The target is a bacterial glycosyl transferase family 28 C-terminal domain-containing protein.

Its sequence: MIFVVLGTHELPFTRLLREVEKQIISGNIKEEVIVQQGHTPYESPHMNMMTFTSYEEMERLYREASMIITHGGTGSITTGAKMGKKMIAAPRLMKYGEHNDDHQLEIVQQFEKTGHILAWYENEDFSEVLKKAKQFEPVPFVSGNDEIISIVRSFIDKHA

Our starting minibinder: DDDERSAERLKDALILSAETLEEMEENLREYREIVERHFGAGSPAARLFGEIADRALAQARSYYRDYYDR

Computed backbone of the complex, before any changes:
């Protein structure tokens, strides 16, 4: 099953849901699609919609998903990355009324650069990103704690 | 410039260390304590690390603002 995560932001992200629905109708997505829509008002006979659910149910859906499609929220991305999940992230953009600024663009670009996710940017063909996803192997998530320890050790050594 | 690079590096590592803002803040507090134990809490080195950590945290918090708006 494919899990779609829109997070908790109050502004709508209908642009992503319309695109996912389009891919279902065109036959590019054949798996069951479950959507955590949050505050986004959207209805579809092709997708199982929920507004919010328990932490336990969110974790279950993440673990069962063959692929995650998510907004550009750091928490949503890191949750899936820790589980080794294949993910496509789409940044919410201010010009579409999806966010109060464009900071999710920076978040998505960062995680794409490190190889943890695939990105869907505006003006890109989502079907091409889906094709990439079939062969995409995310870089294994390594906790930032090891890097923090390295930074602390270097600081202590430098100032000893 | 070295402090700015250290803060940027620490910011990136903090973002990859935690799923929540609260977890990230707690992780950073623990590492500040390690530095303070090593040099002494009032020492110039501990104060410098505190400045680097504060800057890194301020930058990293923006990455969590959408997920943790309560």
């Amino acid at each position: 099953m494919i899990f779609v995560v829109l997070g908790t932001h109050e502004l709508p992200f209908t642009r992503l849901l319309r695109e996912v629905e389009k891919q279902i109708i065109s036959g590019n997505i054949k798996e069951e699609v479950i959507v955590q829509q949050g505050h986004t008002p959207y209805e579809s006979p092709h997708m199982n919609m929920m507004t919010f659910t328990s932490y336990e149910e969110m974790e279950r859906l993440y673990r069962e998903a063959s692929m995650i499609i998510t907004h550009g929220g750091t928490g949503s991305i890191t949750t899936g990355a820790k589980m080794g999940k294949k993910m496509i992230a789409a940044p919410r953009l201010m010009k579409y009324g999806e966010h109060n600024d464009d900071h999710q663009l920076e978040i998505v670009q960062q995680f794409e650069k490190t190889g943890h996710i695939l990105a869907w940017y505006e003006n890109e063909d989502f079907s091409e990103v889906l094709k990439k996803a079939k062969q995409f192997e995310p870089v294994p998530f390594v906790s930032g704690n090891d890097e923090i320890i390295s930074i602390v050790r270097s600081f202590i050594d430098k100032h000893a | 410039d070295d402090d700015e690079r250290s803060a940027e590096r620490l910011k990136d590592a903090l973002i990859l260390s935690a799923e929540t803002l609260e977890e990230m803040e707690e992780n950073l507090r623990e590492y500040r304590e390690i530095v303070e134990r090593h040099f002494g809490a009032g020492s110039p080195a501990a104060r410098l690390f505190g400045e680097i950590a504060d800057r890194a945290l301020a930058q990293a918090r923006s990455y969590y603002r959408d997920y943790y708006d309560r």

All structures and binding effects here are computed predictions, not laboratory measurements.

Introducing D2→S into the binder leaves its predicted affinity about unchanged. D2, early in helix 1, forms a salt bridge with target K158, while serine finds no lasting partner. The bridge seems dispensable, but with nothing gained, the starting sequence remains our working design.

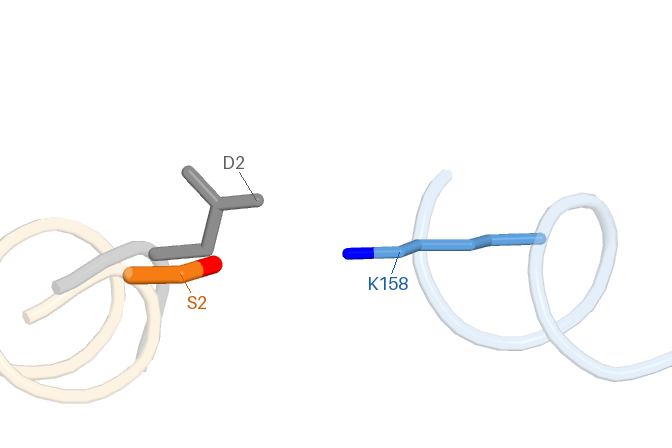
D2→S near target K158, with the old binder overlaid on the new pose, the old side chain gray, the new orange and target residues blue. Dashes in these pictures mark polar contacts in a single prediction; the text counts only contacts that most of the models share.

With Y31→Q and Y63→L together, predicted binding improves. In helix 2, glutamine still rests against target I148 and V152 but gives up I149. In helix 3, leucine keeps the backbone hydrogen bond to target T74 and the contact with I107, while trading packing on T74 for E106 and Q110. We can't divide the credit, and both substitutions join the working design.

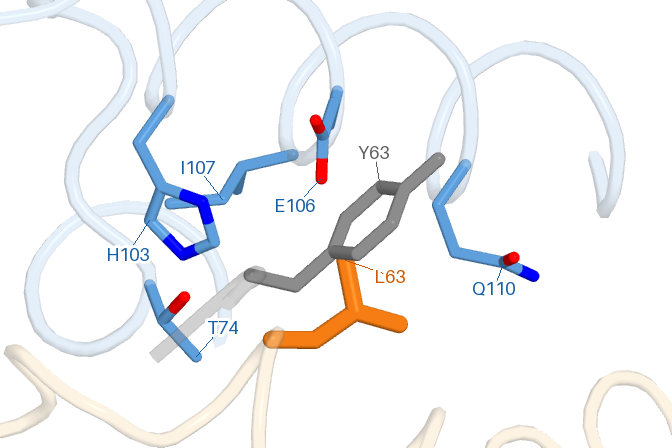
Y63→L among target T74, E106, I107 and Q110.

The L48→E mutant is predicted to bind better. Like leucine, this helix 3 glutamate lies against target F155, but it adds a hydrogen bond to H159. A nonpolar stem with a polar tip seems to suit those neighbors, and we keep it.

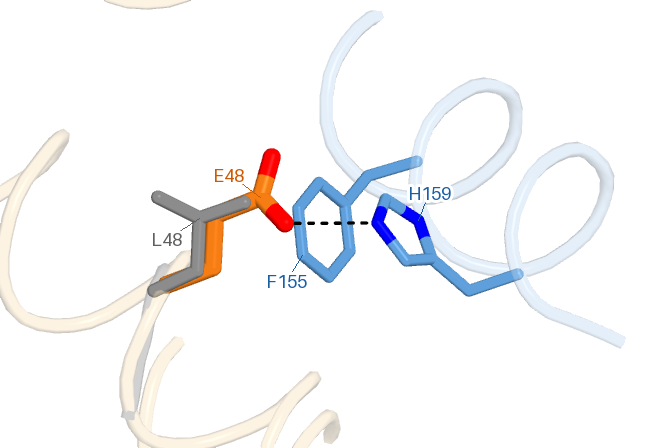
L48→E beside target F155 and H159.

Modelled binding under R65→Q is severely impaired. The helix 3 arginine forms a salt bridge with target D101 and leans on H103, whereas neutral glutamine only grazes H103. Losing the charge is the likely cost, so we retain arginine.

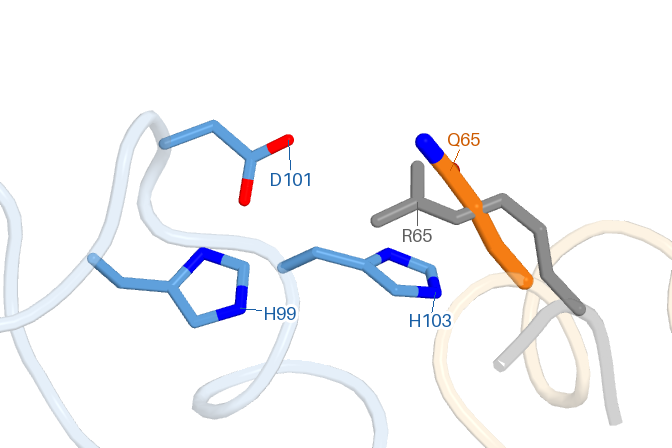
R65→Q with target H99, D101 and H103.

Introducing A18→G sharply decreases predicted affinity. Either residue, in the loop after helix 1, only brushes the target, though binder E8 and D12 lose contacts with target K113 and T114, respectively. Glycine may loosen the loop, and alanine stays.

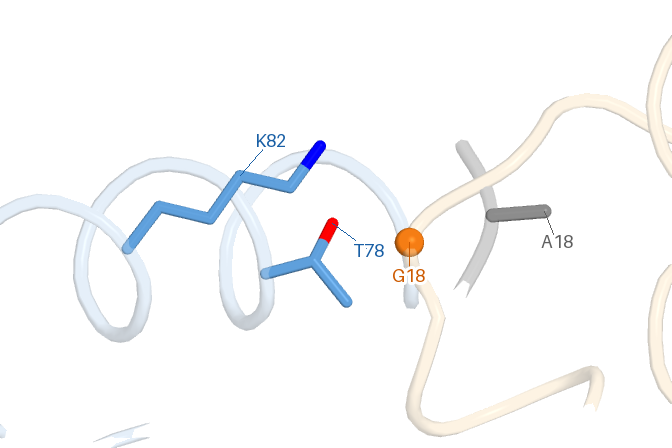
A18→G near target T78 and K82, with the old binder overlaid on the new pose.

With R9→P, D12→S, L14→M and D66→G, predicted binding worsens greatly. In the working design, the three helix 1 positions reach target residues including E147, K113 and I148, while binder D66 makes little contact. The mutant can't be placed reliably, so we can't trace the damage, and we keep none of it.

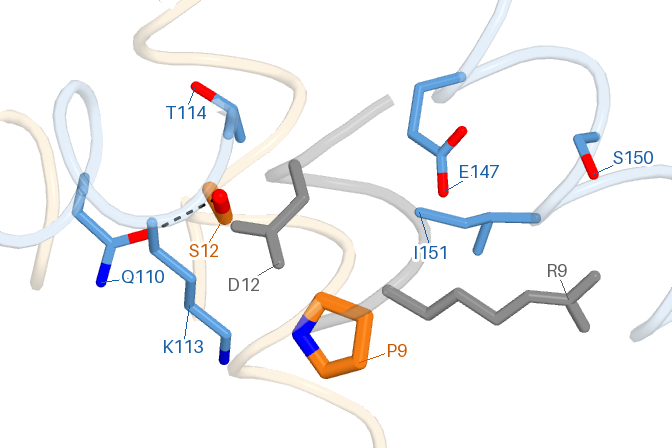
R9→P and D12→S with target Q110, K113, E147 and I151.

The D12→W mutant is expected to bind better. Aspartate had a hydrogen bond to target Q110 and a salt bridge to K113; tryptophan instead spreads across E106, I107 and Q110. Nearby, binder K11 gains a salt bridge to target E106. Covering this surface with a broad ring may be worth more than the old polar contacts, and W12 joins the working design.

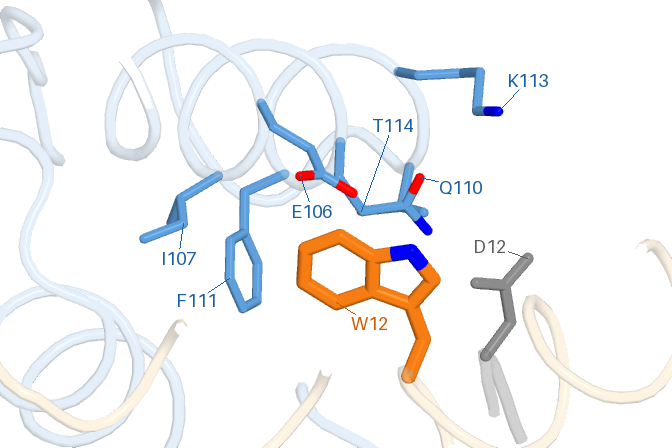
D12→W with target E106, I107, Q110 and K113.

Under W12→F and L16→F, computed binding is badly impaired. The smaller ring at position 12 leaves target E106 and I107 for F111 and T114. The bulkier residue 16 shifts from target F111 toward T78, A81, K82 and H116, losing its backbone hydrogen bond to G144. Either substitution could be unseating helix 1, and both are dropped.

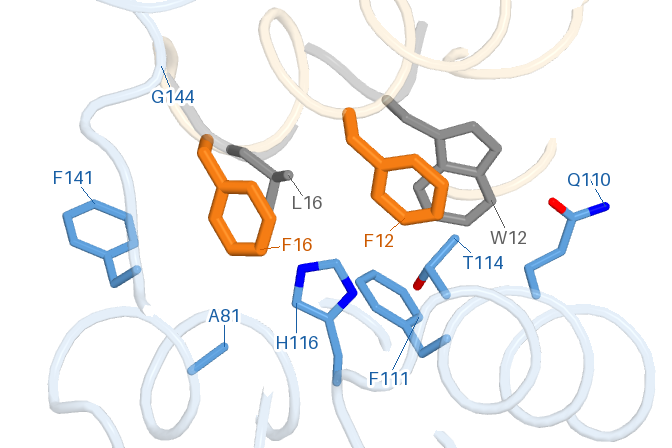
W12→F and L16→F among target Q110, F111, F141 and G144.

Introducing R9→P alone greatly lowers predicted affinity. The salt bridge to target E147 disappears, and packing against I151 fades. Proline also lacks the backbone hydrogen a helix needs, so both charge and shape may suffer. We keep R9.

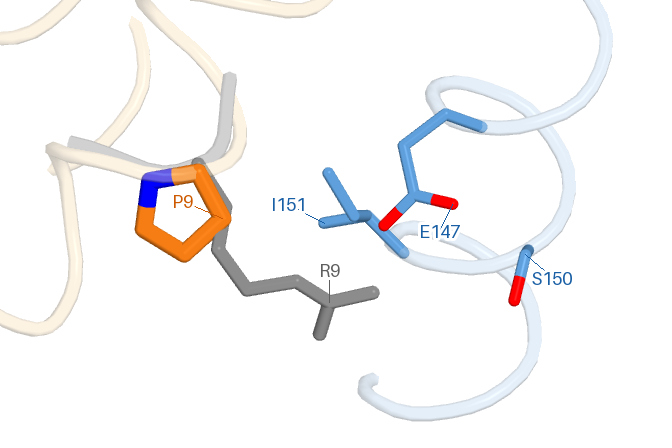
R9→P beside target E147, S150 and I151.

With A13→S, E19→I, E48→R and Y64→L, modelled binding worsens considerably. Positions 13 and 64 keep their partners. Isoleucine loses the salt bridge to target K82, and arginine still hydrogen bonds to target H159 but leaves F155. Those losses are plausible causes, though this mutant can't separate them, and we discard it.

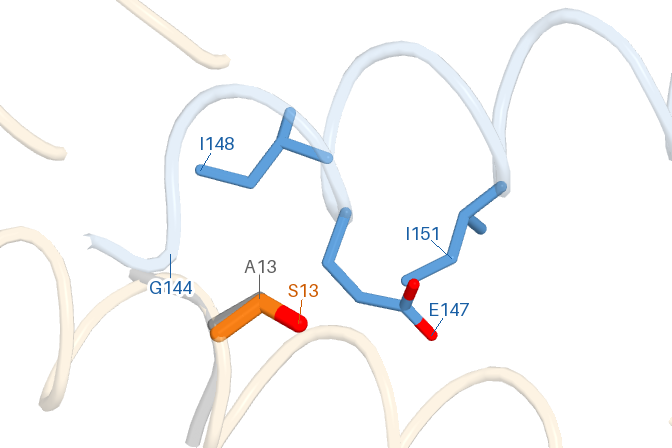
A13→S against target G144, E147, I148 and I151.

The mutant carrying L10→V and Y68→V is predicted to bind far worse. The shorter residue 10 reaches target I151 but no longer I148. In the binder's tail, valine gives up tyrosine's hydrogen bond to the target T53 backbone and most of its contact with T8. Lost reach could matter at either site, and neither substitution is kept.

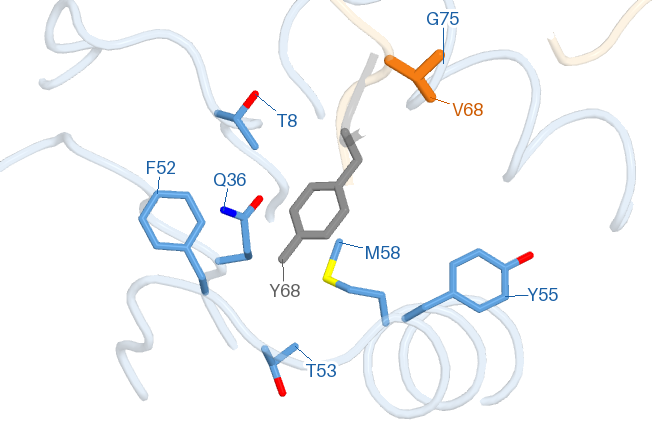
Y68→V near target T8, F52, T53 and Y55.

Predicted binding under F39→W is strongly impaired. In helix 2, phenylalanine nestles against target F155, I156 and H159. Tryptophan exchanges F155 for A160, and the binder's distant Y68 loses its contacts too. The larger ring may fit only by shifting the binder, so F39 stays.

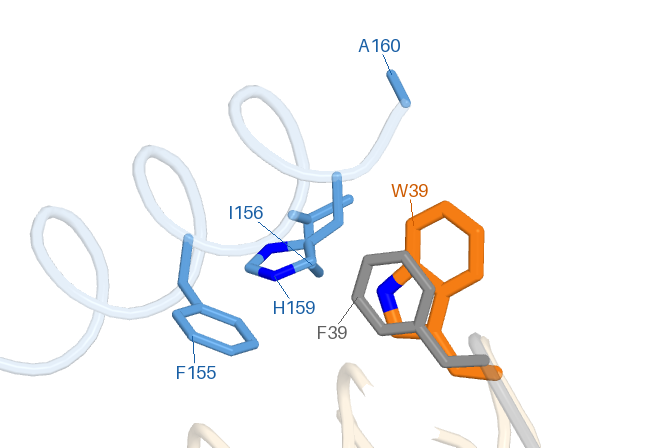
F39→W with target F155, I156, H159 and A160.

Introducing E8→D, F39→R, F49→Y and D69→E cuts predicted affinity steeply. Residue 8 still faces a like charge in target E106, residue 49 keeps its partners, and residue 69 scarcely reaches the target. Arginine hydrogen bonds to the target I156 backbone but abandons F155 and H159, making it a suspect, though an unproven one. The working design stands.

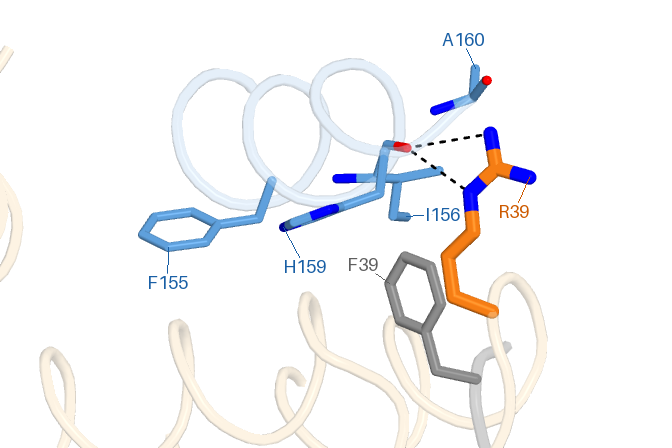
F39→R with target F155, I156, H159 and A160.

Computed binding with Q31→A worsens. Glutamine lies along target I148 and V152, which alanine hardly reaches, and binder L10 also loses its hold on target I148. This hydrophobic patch seems to need a longer side chain, so we retain Q31.

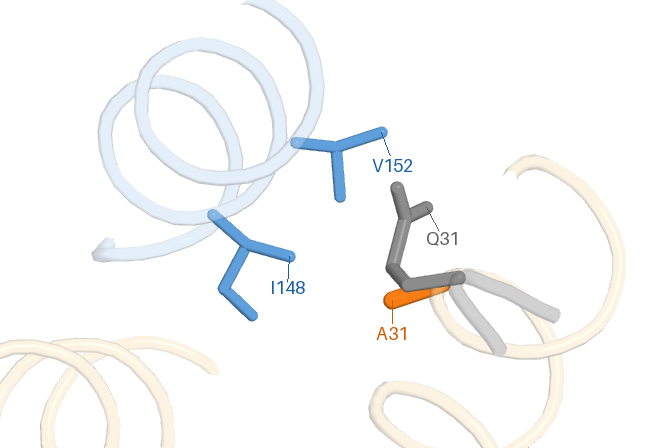
Q31→A opposite target I148 and V152.

The L10→Q mutant is expected to bind much worse. Leucine sits against target I148 and I151, where a polar amide would plausibly be costly to bury. With no dependable pose for the mutant, that remains an inference. Leucine stays.

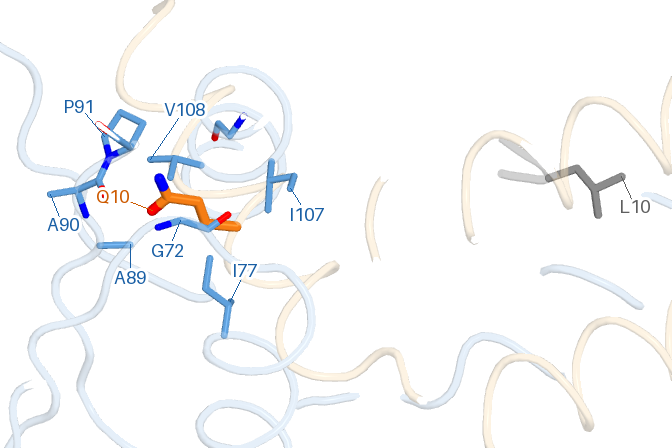
L10→Q overlaid on the earlier design's pose, with target I77, P91, Q104 and I107.

Under W12→D and A18→E, modelled binding is heavily impaired. We remove the ring that covered target E106, I107 and Q110, and add charge at a loop position with no regular partner. The mutant's placement is uncertain, so contacts can't assign blame, and we set it aside.

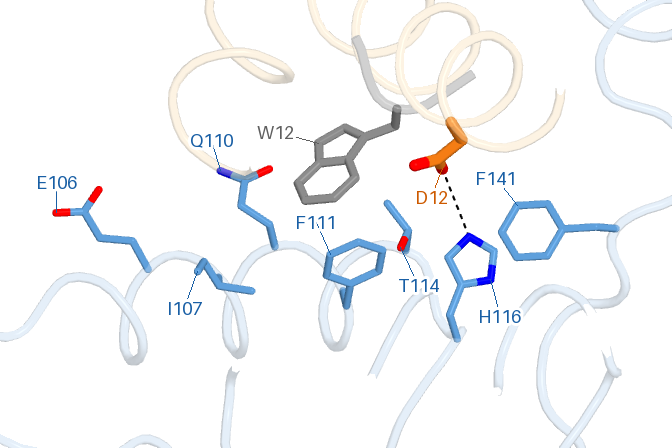
W12→D with target E106, I107, Q110 and F111.

Introducing E19→I by itself decreases predicted affinity. The loop loses its salt bridge to target K82, and binder S17 slips off target G144 and N145. New packing by binder I15 and A18 apparently can't compensate, so E19 remains.

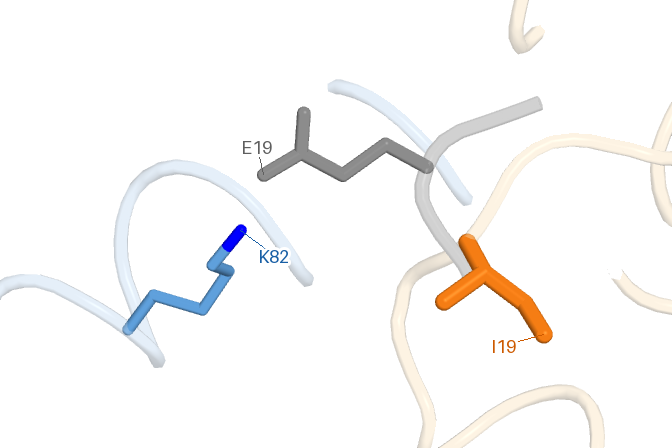
E19→I beside target K82.

With S17→H, A18→T, V35→I and F39→L, predicted binding worsens dramatically. Yet histidine adds a hydrogen bond to target S143, isoleucine adds target V152 and I156, leucine keeps phenylalanine's partners, and threonine has none. Binder Y68 does lose its bond to target T53, but the contacts don't readily explain so large a drop. None of these is carried forward.

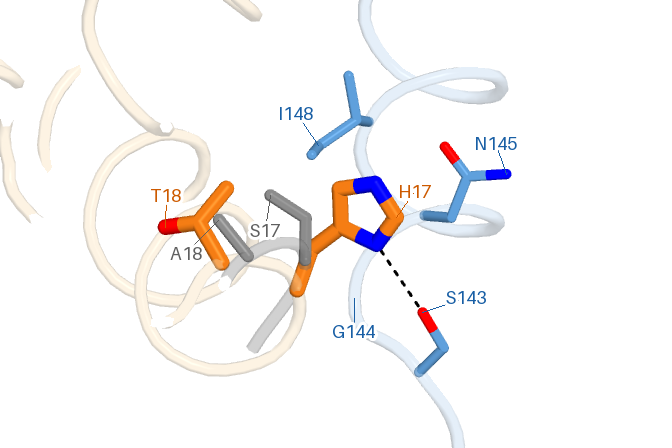
S17→H and A18→T near target S143, G144, N145 and I148.

The mutant combining R32→K, S62→Y, Y64→M and R65→K is predicted to bind better. Where serine only skimmed target H103, tyrosine packs against H103 and D101 and hydrogen bonds to D101. Binder K65 preserves the salt bridge that glutamine lost earlier. Residue 32 stays off the interface, and methionine loosens the contact with target T74. Tyrosine is an appealing explanation, but it isn't tested alone, and we keep all four.

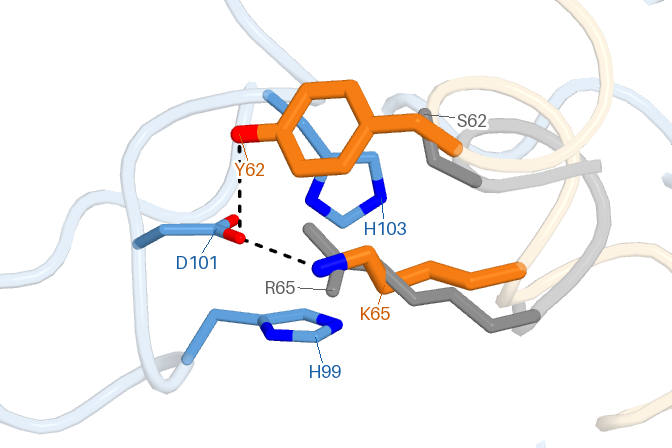
R65→K and S62→Y with target H99, D101 and H103.

That gives the best design overall, predicted to bind far better than the start. It carries D12→W, Y31→Q, R32→K, L48→E, S62→Y, Y63→L, Y64→M and R65→K.

Its sequence: DDDERSAERLKWALILSAETLEEMEENLREQKEIVERHFGAGSPAAREFGEIADRALAQARYLMKDYYDR

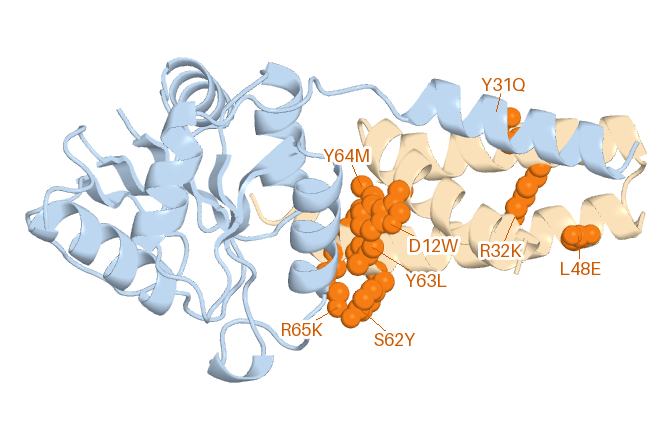
The final complex, with the target pale blue, the binder pale orange and side chains that differ from the start as orange spheres.

So what does this target want? Along its hydrophobic helix face, from I148 to I156, the predictions favor well-fitted packing from the binder: leucine at 10, a side chain with glutamine's reach at 31, and phenylalanine at 39. Glutamate at 48 adds a hydrogen bond at the edge. Over target E106, I107 and Q110, they favor tryptophan at 12, with leucine at 63 supported only as part of a pair.

They also favor complementary charges: binder R9 against target E147, binder E19 against target K82, and a positive residue at 65 against target D101, possibly helped by tyrosine at 62. They argue against removing those charges, putting proline at 9 or glycine at 18, making 10 polar, trimming 31 to alanine, or enlarging 39 to tryptophan.